# Mutating a minibinder against a cyanobacterial germination protein

The target is a sporulation/spore germination protein from Cyanobacteriota, possibly a single domain of it: MIRGFVLFNLVWFIVSGCRSPEPPSVAVSPSPAVATSKASPKPGGRTITVNIFQLDSQCNKFITSKETIAANQPVTQAIAKTLEKANSESLGVAGYRVKVASRVATVDFRPIPNARRSLLSLANCEQLSLFGSVRRSLTQNPALKIKSVRFTDRGQLIKPR

The starting design is a 65-residue minibinder: DRLAEVRRFLRVIRELAAEGDTDPSEIGLSESFRRDRDLFEYLARRESGDDPRAQEFVRRLIAAA

Modelled complex:
């Protein structure tokens, strides 16, 4: 019914192999500046500033950056910023679920379907970047009130290096 | 291919929607999801079909993200 929806829904249609020799790829591919992405951050409430940890390029030490996150879901948001900086999609992570109980954050990773490597088969530096940065970003920011972090992979407890 | 990438991440959303105790505010998704929320919402609704529980979970997840 939405004409733009139908036209952009031809993203699906186009991927299905209807490769017109003159695709209006401009109408399909180049997103008009971020506006099409609806980059609508929801700053709608209070924010806090936290230090987000990232492993340096030589795998030697963690560096920090200050990030502003929504105060109503600060643990989930801190993990989101941390995983963005760790480039977690390239490490096979599609998402996560976090539950906090008694100041323990259980971070349950959800791998990309059909990923060829498990998270524990990542190289040591990749594991430190993924798990170490999340642990530090949660435990080294007092406003988050996290004492320790447990990691699971689709519900199964993992002990990263 | 961007559409194939989006479909891979949609499988994660469907897995999370099938879990009985899931609170959307406890879930984070990768940068690909945040980059194009309208496309994810549209495809998730189509793949949910007429299942109202799946549609409601997707709506709540998008609103929480």
């Amino acid at each position: 019914m939405i004409r733009g929806f139908v036209l952009f829904n031809l993203v699906w249609f186009i991927v299905s192999g209807c490769r017109s020799p003159e695709p209006p790829s401009v109408a399909v591919s180049p997103s008009p500046a971020v506006a099409t992405s609806k980059a609508s951050p929801k700053p709608g409430g209070r924010t806090i500033t936290v230090n987000i940890f990232q492993l340096d390029s030589q795998c030697n030490k963690f560096i920090t950056s200050k990030e502003t996150i929504a105060a109503n879901q600060p643990v989930t948001q801190a993990i989101a910023k941390t995983l963005e900086k760790a480039n977690s999609e390239s490490l096979g992570v599609a998402g996560y679920r976090v539950k906090v109980a008694s100041r323990v954050a259980t971070v349950d990773f959800r791998p990309i379907p059909n990923a060829r490597r498990s998270l524990l088969s990542l190289a040591n530096c990749e594991q430190l970047s993924l798990f170490g940065s999340v642990r530090r970003s949660l435990t080294q920011n007092p406003a988050l009130k996290i004492k320790s972090v447990r990691f699971t992979d689709r519900g199964q407890l993992i002990k990263p290096r | 291919d961007r559409l194939a990438e989006v479909r891979r991440f949609l499988r994660v959303i469907r897995e999370l929607a099938a879990e009985g105790d899931t609170d959307p505010s406890e879930i984070g998704l990768s940068e690909s999801f945040r980059r194009d929320r309208d496309l994810f919402e549209y495809l998730a609704r189509r793949e949910s079909g007429d299942d109202p529980r799946a549609q409601e979970f997707v709506r709540r997840l998008i609103a929480a993200a």

The site centres on a target strand running from Ala94 to Lys99, which pairs with a short strand of the binder. Around it, the target offers acidic Glu84 and Glu89, basic Arg110, and nonpolar Ile112 and Pro113. All structures and binding effects here come from a prediction model, so they are plausible guesses rather than measurements.

Each candidate is compared with its parent, the best design so far.

## p.Ser30Leu

What does p.Ser30Leu do in the loop after the binder's strand? It is predicted to impair binding. Ser30 nestles against target Glu89 and Ala94, hydrogen-bonding to the first and pairing backbones with the second. With leucine, the model cannot place the binder reliably, suggesting that this spot needs a small, polar residue.

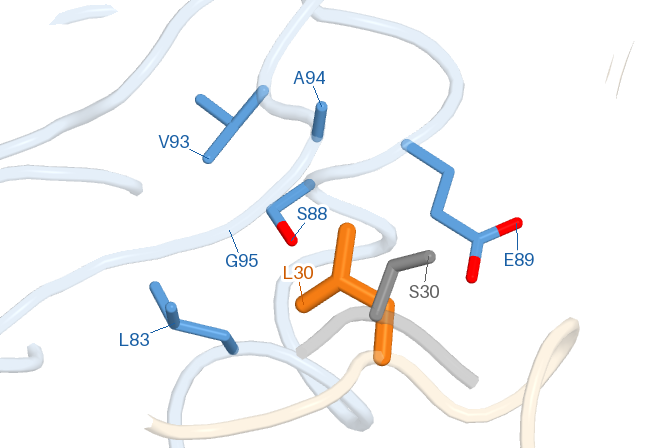
The p.Ser30Leu site, with the old side chain gray, the new one orange, and target residues including Glu89 and Ala94 blue. Dashes in these pictures mark polar contacts in a single prediction; the text counts only contacts that most of the models share.

## p.Ser25Leu

How does p.Ser25Leu fare in the loop before the strand? It is expected to reduce affinity sharply. Ser25 rests against target Gln73 and makes a backbone hydrogen bond to Thr76. The candidate has no dependable binding mode, perhaps because a branched, greasy side chain suits these polar neighbours poorly.

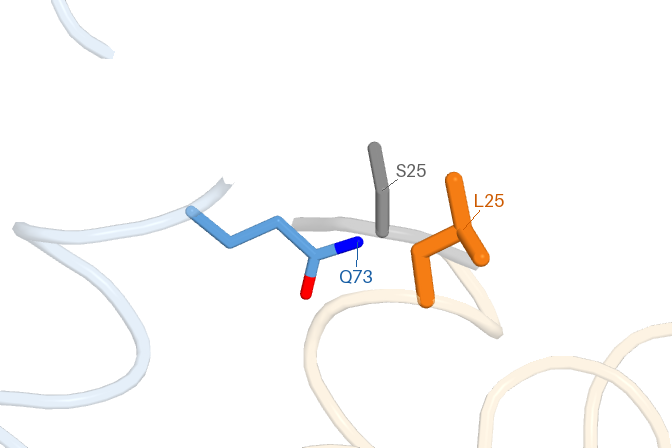
Target Gln73 beside p.Ser25Leu, with the candidate overlaid on the parent's pose.

## p.Asp21Glu

Does lengthening a loop acid with p.Asp21Glu matter? Predicted binding is essentially unchanged, and the parent stays. Asp21 forms a salt bridge with target Arg97, whereas glutamate only grazes Arg97 and Lys99. Binder Arg34 also loses its bridge to target Glu84, so neither pairing seems essential.

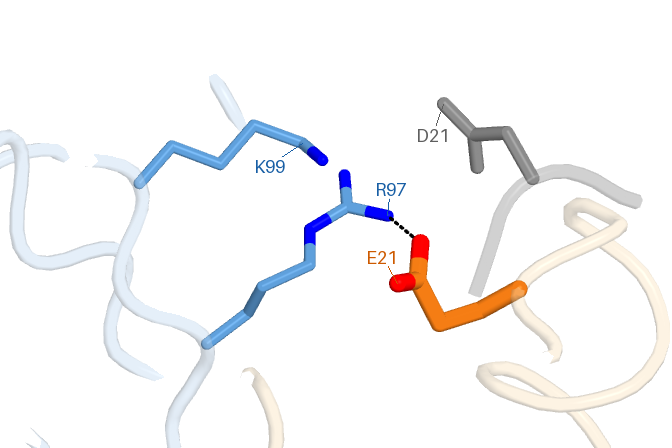
The p.Asp21Glu mutation with target Arg97 and Lys99.

## p.Arg37Leu

What follows from p.Arg37Leu in the second helix? The candidate is less likely to bind, by the model. Arg37 has no lasting contact with the target, yet replacing it leaves the binder's placement uncertain. The contacts do not explain why.

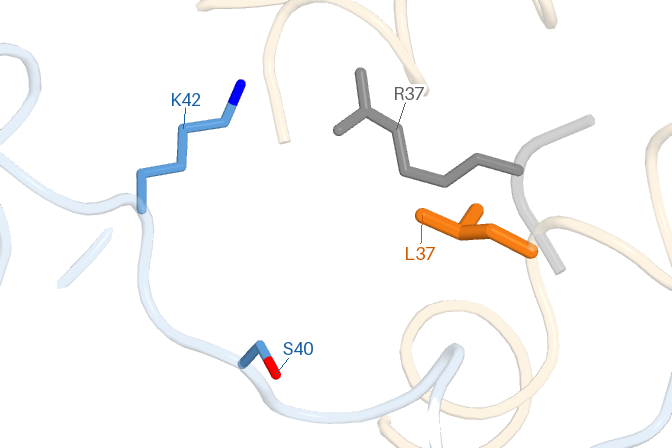
The p.Arg37Leu mutation with target Ser40 and Lys42.

## p.Ile62Pro

What about p.Ile62Pro in the third helix? Expected affinity holds level, and the mutation is not kept. Neither residue steadily touches the target. Proline usually disrupts helices, but so near the chain's end it may disturb little.

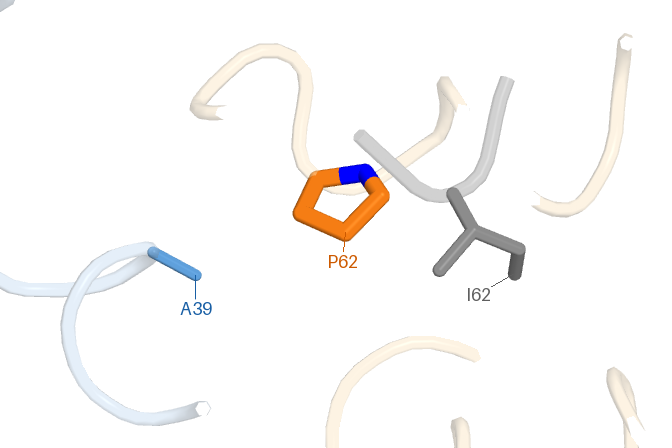
Target Ala39 and p.Ile62Pro, with the parent overlaid on the candidate's pose.

## p.Ile27Glu

How does the binder's strand respond to p.Ile27Glu? The mutation is predicted to impair binding severely. Ile27 lies against target Arg97, and although glutamate could in principle pair with that arginine, no convincing complex emerges. Isoleucine's nonpolar surface and preference for strands probably matter more than an opposite charge.

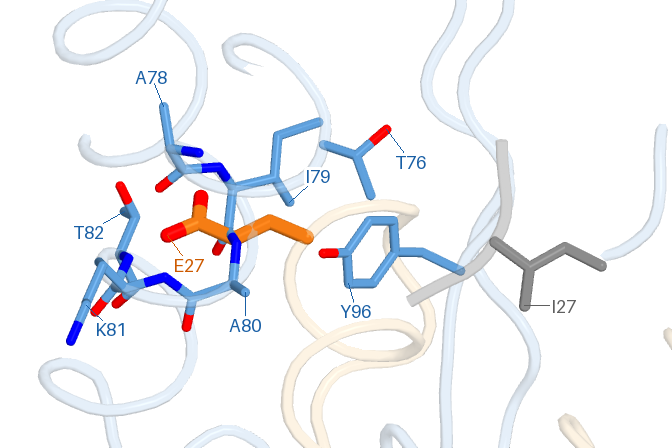
The p.Ile27Glu candidate on the parent's pose, with target residues including Thr76, Ala80 and Tyr96.

## p.Arg37Tyr

What does an aromatic ring, p.Arg37Tyr, do in the second helix? It is expected to reduce affinity. As with leucine, the docking becomes uncertain even though Arg37 has no regular target partner. The arginine might support the binder's own fold, but that is conjecture.

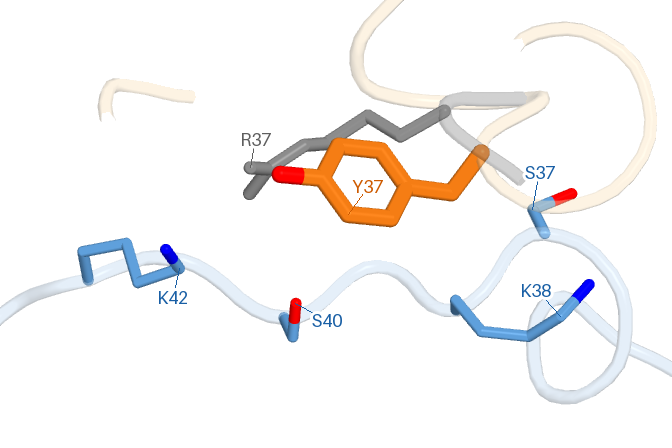
The p.Arg37Tyr candidate on the parent's pose, with target Ser37, Lys38, Ser40 and Lys42.

## p.Gly28Phe

What happens when p.Gly28Phe adds a side chain to the strand? By the model, binding becomes far less likely. Gly28 makes a backbone-to-backbone hydrogen bond with target Tyr96, and the candidate finds no reliable fit. A bulky ring plausibly keeps the two strands apart.

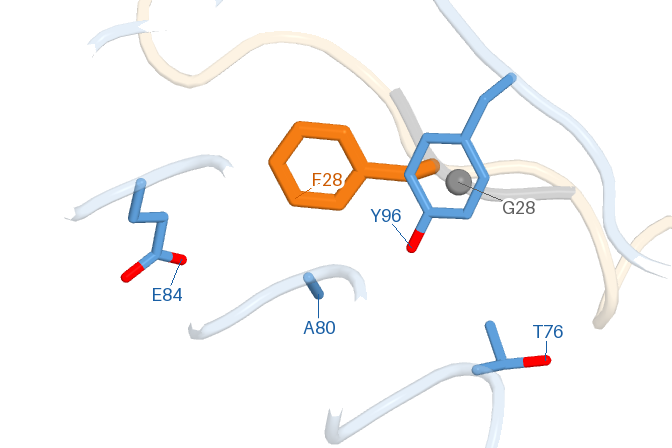
The p.Gly28Phe mutation with target Thr76, Ala80, Glu84 and Tyr96.

## p.Arg34Asn

Does p.Arg34Asn in the second helix make a difference? Modelled affinity is about the same, so the parent remains. The shorter, neutral asparagine gives up a salt bridge to target Glu84 and finds no steady replacement, again suggesting that this bridge is dispensable.

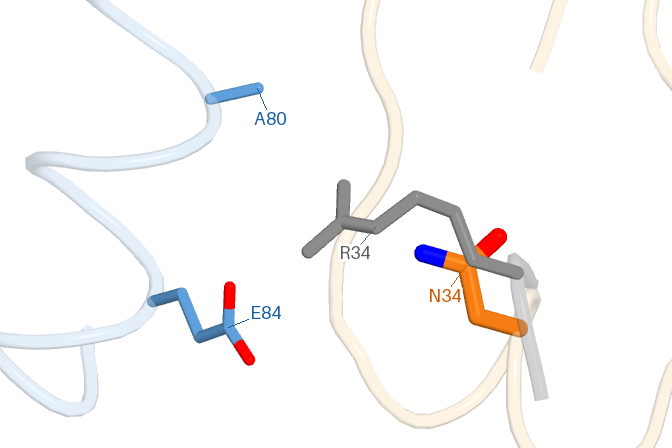
The p.Arg34Asn mutation with target Ala80 and Glu84.

## p.Ser25Glu and p.Glu26Asp

How do the loop mutations p.Ser25Glu and p.Glu26Asp fare together? They are predicted to impair binding. In the parent, Ser25 meets target Gln73 and Thr76, while Glu26 pairs backbones with Val98 and forms a salt bridge with Lys99. The candidate cannot be docked with confidence. The approach to the strand may be disturbed, and either mutation could be responsible.

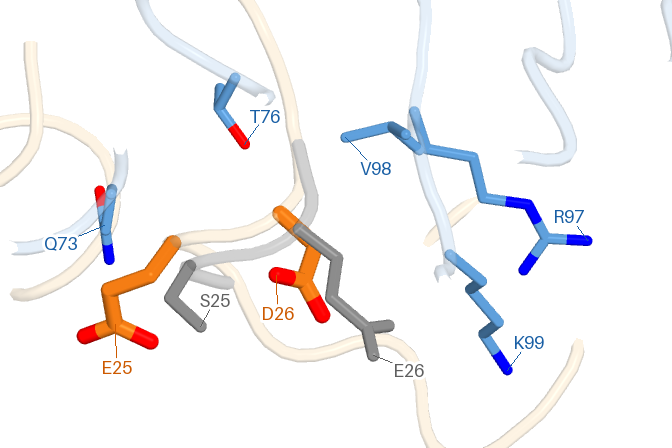
The p.Ser25Glu and p.Glu26Asp mutations with target Gln73, Thr76, Arg97, Val98 and Lys99.

## p.Phe9Arg

What does p.Phe9Arg do in the first helix? It is predicted to improve binding, and this candidate becomes the parent. Phe9 touches target Glu89, Ala94 and Ile112, while arginine keeps only the Ile112 contact. Binder Glu5 also no longer sits close to the like-charged Glu89. A positive side chain may suit this acidic neighbourhood, with its long stem still supplying some packing.

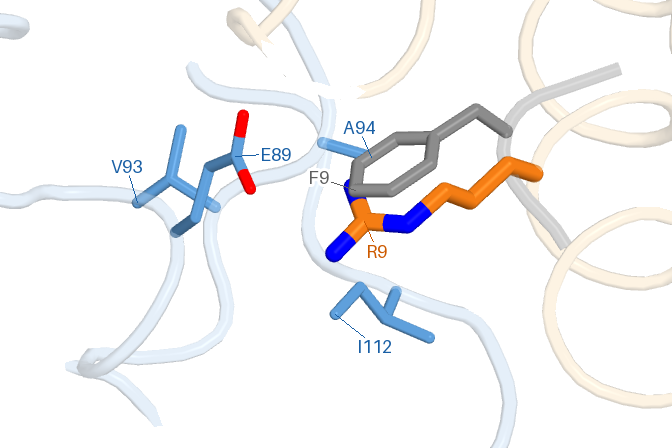
The p.Phe9Arg mutation with target Glu89, Val93, Ala94 and Ile112.

## p.Glu31His

And p.Glu31His, at the start of the second helix? It is expected to reduce affinity. Glu31 sits near target Glu84, another acid, whereas histidine leans on Glu84 and makes a backbone hydrogen bond to Glu89. These changes look favorable, so the contacts leave the result unexplained.

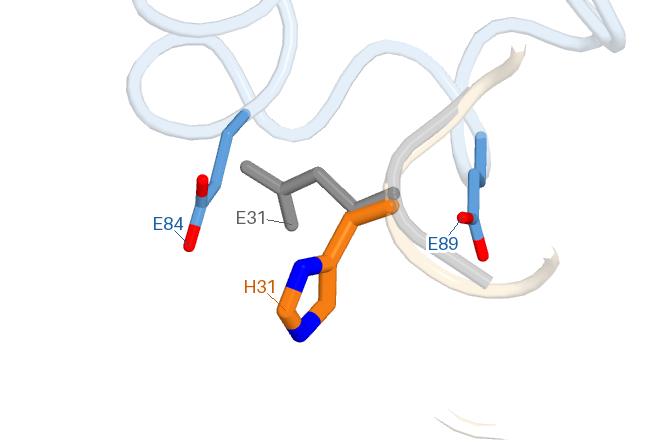
Target Glu84 and Glu89 around p.Glu31His, with the parent overlaid on the candidate's pose.

## p.Ser32Arg

How does p.Ser32Arg fare, one residue along? The candidate is more likely to bind, by the model, and is carried forward. Serine's backbone hydrogen bond to target Glu89 gives way to arginine lying against that residue. Binder Glu31 now touches Glu89, hydrogen-bonds to target Ser88 and is no longer close to Glu84. Packing and a better charge balance may both contribute.

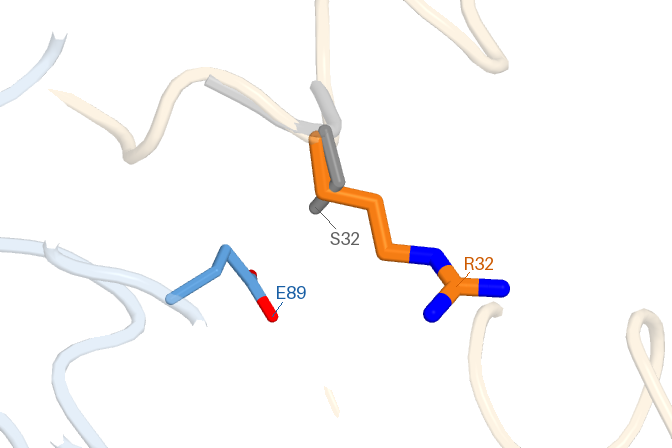
Target Glu89 beside p.Ser32Arg, with the parent overlaid on the candidate's pose.

## p.Leu16Phe

What comes of p.Leu16Phe in the first helix? Predicted affinity hardly moves, and leucine stays. Leu16 contacts target Arg97 and Arg110, and phenylalanine adds Tyr96 as the binder shifts. Other contacts are traded: target Ala94, for example, gains binder Phe33 but loses Val12. The gains and losses appear to cancel.

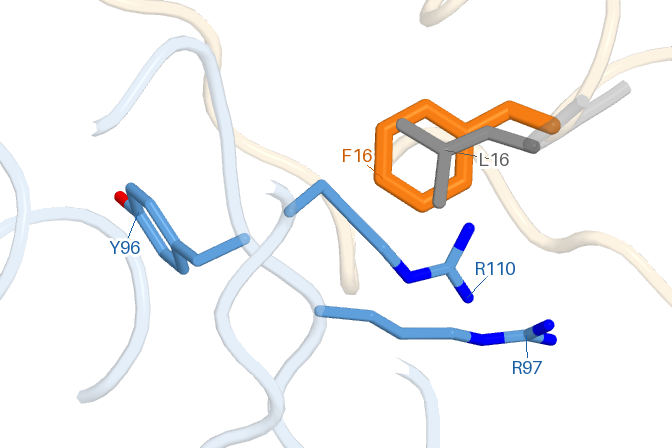
Target Tyr96, Arg97 and Arg110 around p.Leu16Phe, with the parent overlaid on the candidate's pose.

## p.Glu26Gln and p.Gly49Tyr

What do p.Glu26Gln and p.Gly49Tyr do in their separate loops? Together they are expected to enhance affinity, and both enter the parent. Gln26 retains the backbone pairing with target Val98 but loses the salt bridge to Lys99, and binder Glu31 loses its bond to target Ser88. Position 49 has no persistent target contact before or after. The contacts offer no clear explanation, and neither mutation can take the credit alone.

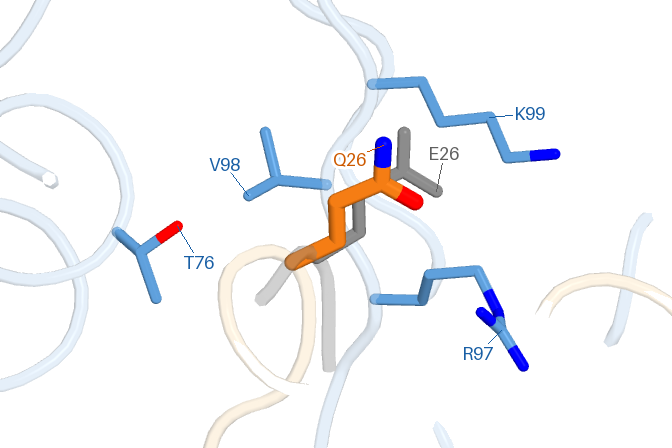
The p.Glu26Gln mutation with target Thr76, Arg97, Val98 and Lys99.

## p.Arg32Thr and p.Ala54Leu

What if p.Arg32Thr is combined with p.Ala54Leu in the third helix? The pair is predicted to impair binding greatly. Threonine hydrogen-bonds to target Glu89 in place of arginine's packing, and binder Glu5 is again near that acid. Position 54 makes no steady target contact either way, which hints that position 32 is responsible.

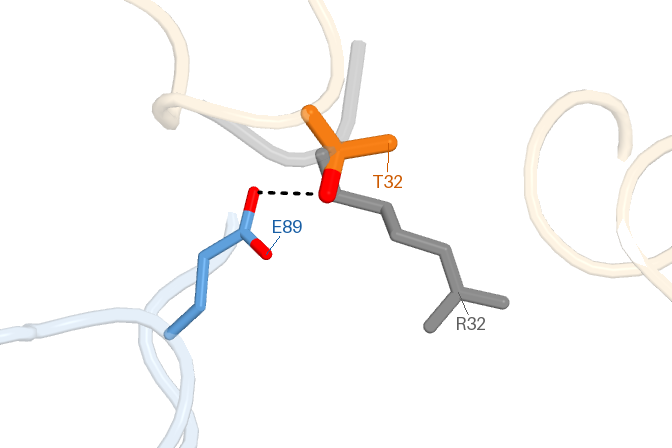
The p.Arg32Thr mutation with target Glu89.

## p.Arg32Thr

What does p.Arg32Thr do by itself? The candidate is far less likely to bind, by the model, so this mutation suffices for a large loss. Thr32 again hydrogen-bonds to target Glu89, and binder Ser30 gains a bond to the backbone of target Ala94. Those bonds apparently cannot replace arginine's reach and charge.

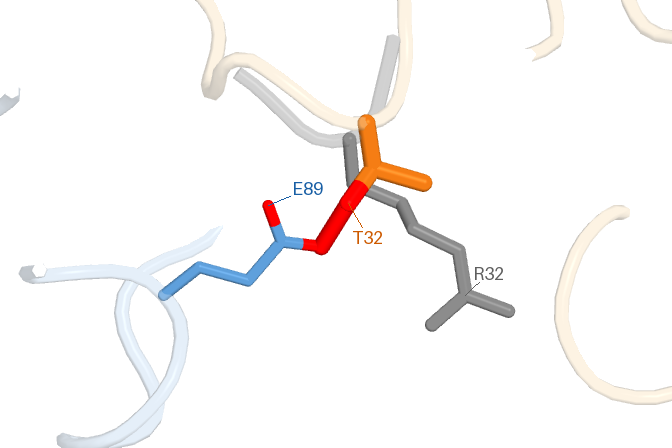
Target Glu89 beside p.Arg32Thr.

## p.Arg11Glu and p.Arg32Thr

How does p.Arg11Glu in the first helix combine with p.Arg32Thr? The two are expected to reduce affinity steeply. Position 11 rests on target Pro113 with either side chain, while Thr32 swaps packing against Glu89 for a hydrogen bond. Losing Arg32 probably accounts for the drop, leaving the effect of Glu11 unclear.

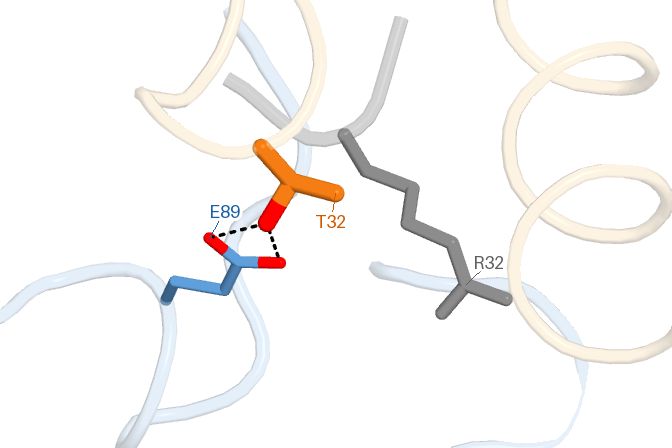
A close view of p.Arg32Thr and target Glu89.

## p.Ser25His

What does p.Ser25His do in the loop before the strand? Predicted binding is much the same, and serine is retained. Histidine preserves the contacts with target Gln73 and Thr76 and adds a hydrogen bond to Gln73. Set beside leucine's result in an earlier parent, this suggests that a larger residue can fit if it offers suitable hydrogen bonding.

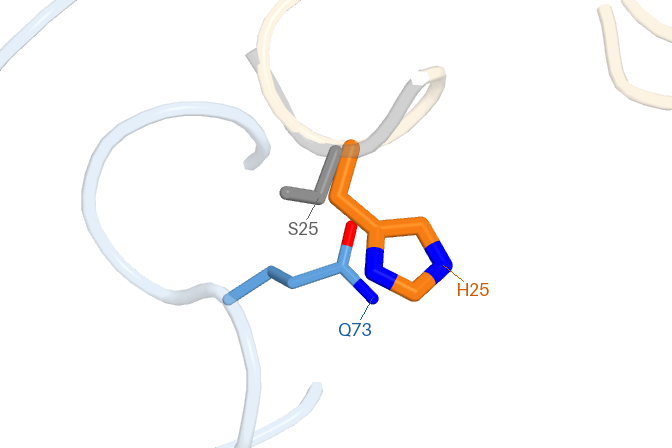
The p.Ser25His mutation with target Gln73.

## The resulting design

The best design carries p.Phe9Arg, p.Glu26Gln, p.Ser32Arg and p.Gly49Tyr: DRLAEVRRRLRVIRELAAEGDTDPSQIGLSERFRRDRDLFEYLARRESYDDPRAQEFVRRLIAAA

By the model, it is far more likely to bind than the starting design, and its interface is predicted with confidence.

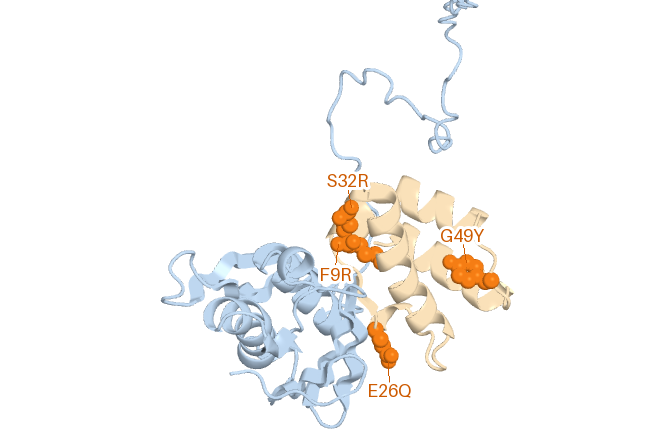
The whole final complex, with the target pale blue, the binder pale orange, and side chains that differ from the start as orange spheres.

## What this target wants

The predictions favor an interface built on backbone pairing, with binder positions 26, 28 and 30 bonded to target Val98, Tyr96 and Ala94. Along this stretch they prefer nonpolar isoleucine at 27, glycine at 28 and small, polar serine at 30. Position 25 accepts serine or histidine, and 26 can be neutral glutamine, at least alongside Tyr49.

They also favor long, positive side chains around target Glu89. In the final model, binder Arg32 lies against it, while Arg9 forms a salt bridge with it and touches target Ile112. Binder Val12 and Leu16 pack against target Arg110, and binder Glu19 bridges to Arg97 and Arg110, though of these three only Leu16 is varied.

The changes to avoid, by the model, are leucine at 25 or 30, glutamate at 27, bulk at 28, histidine at 31, threonine at 32, and Glu25 combined with Asp26. Arg37 is worth keeping despite its lack of a steady partner. Extra contacts alone are a poor guide: predicted affinity seems to depend more on an undisturbed strand and on arginines around target Glu89.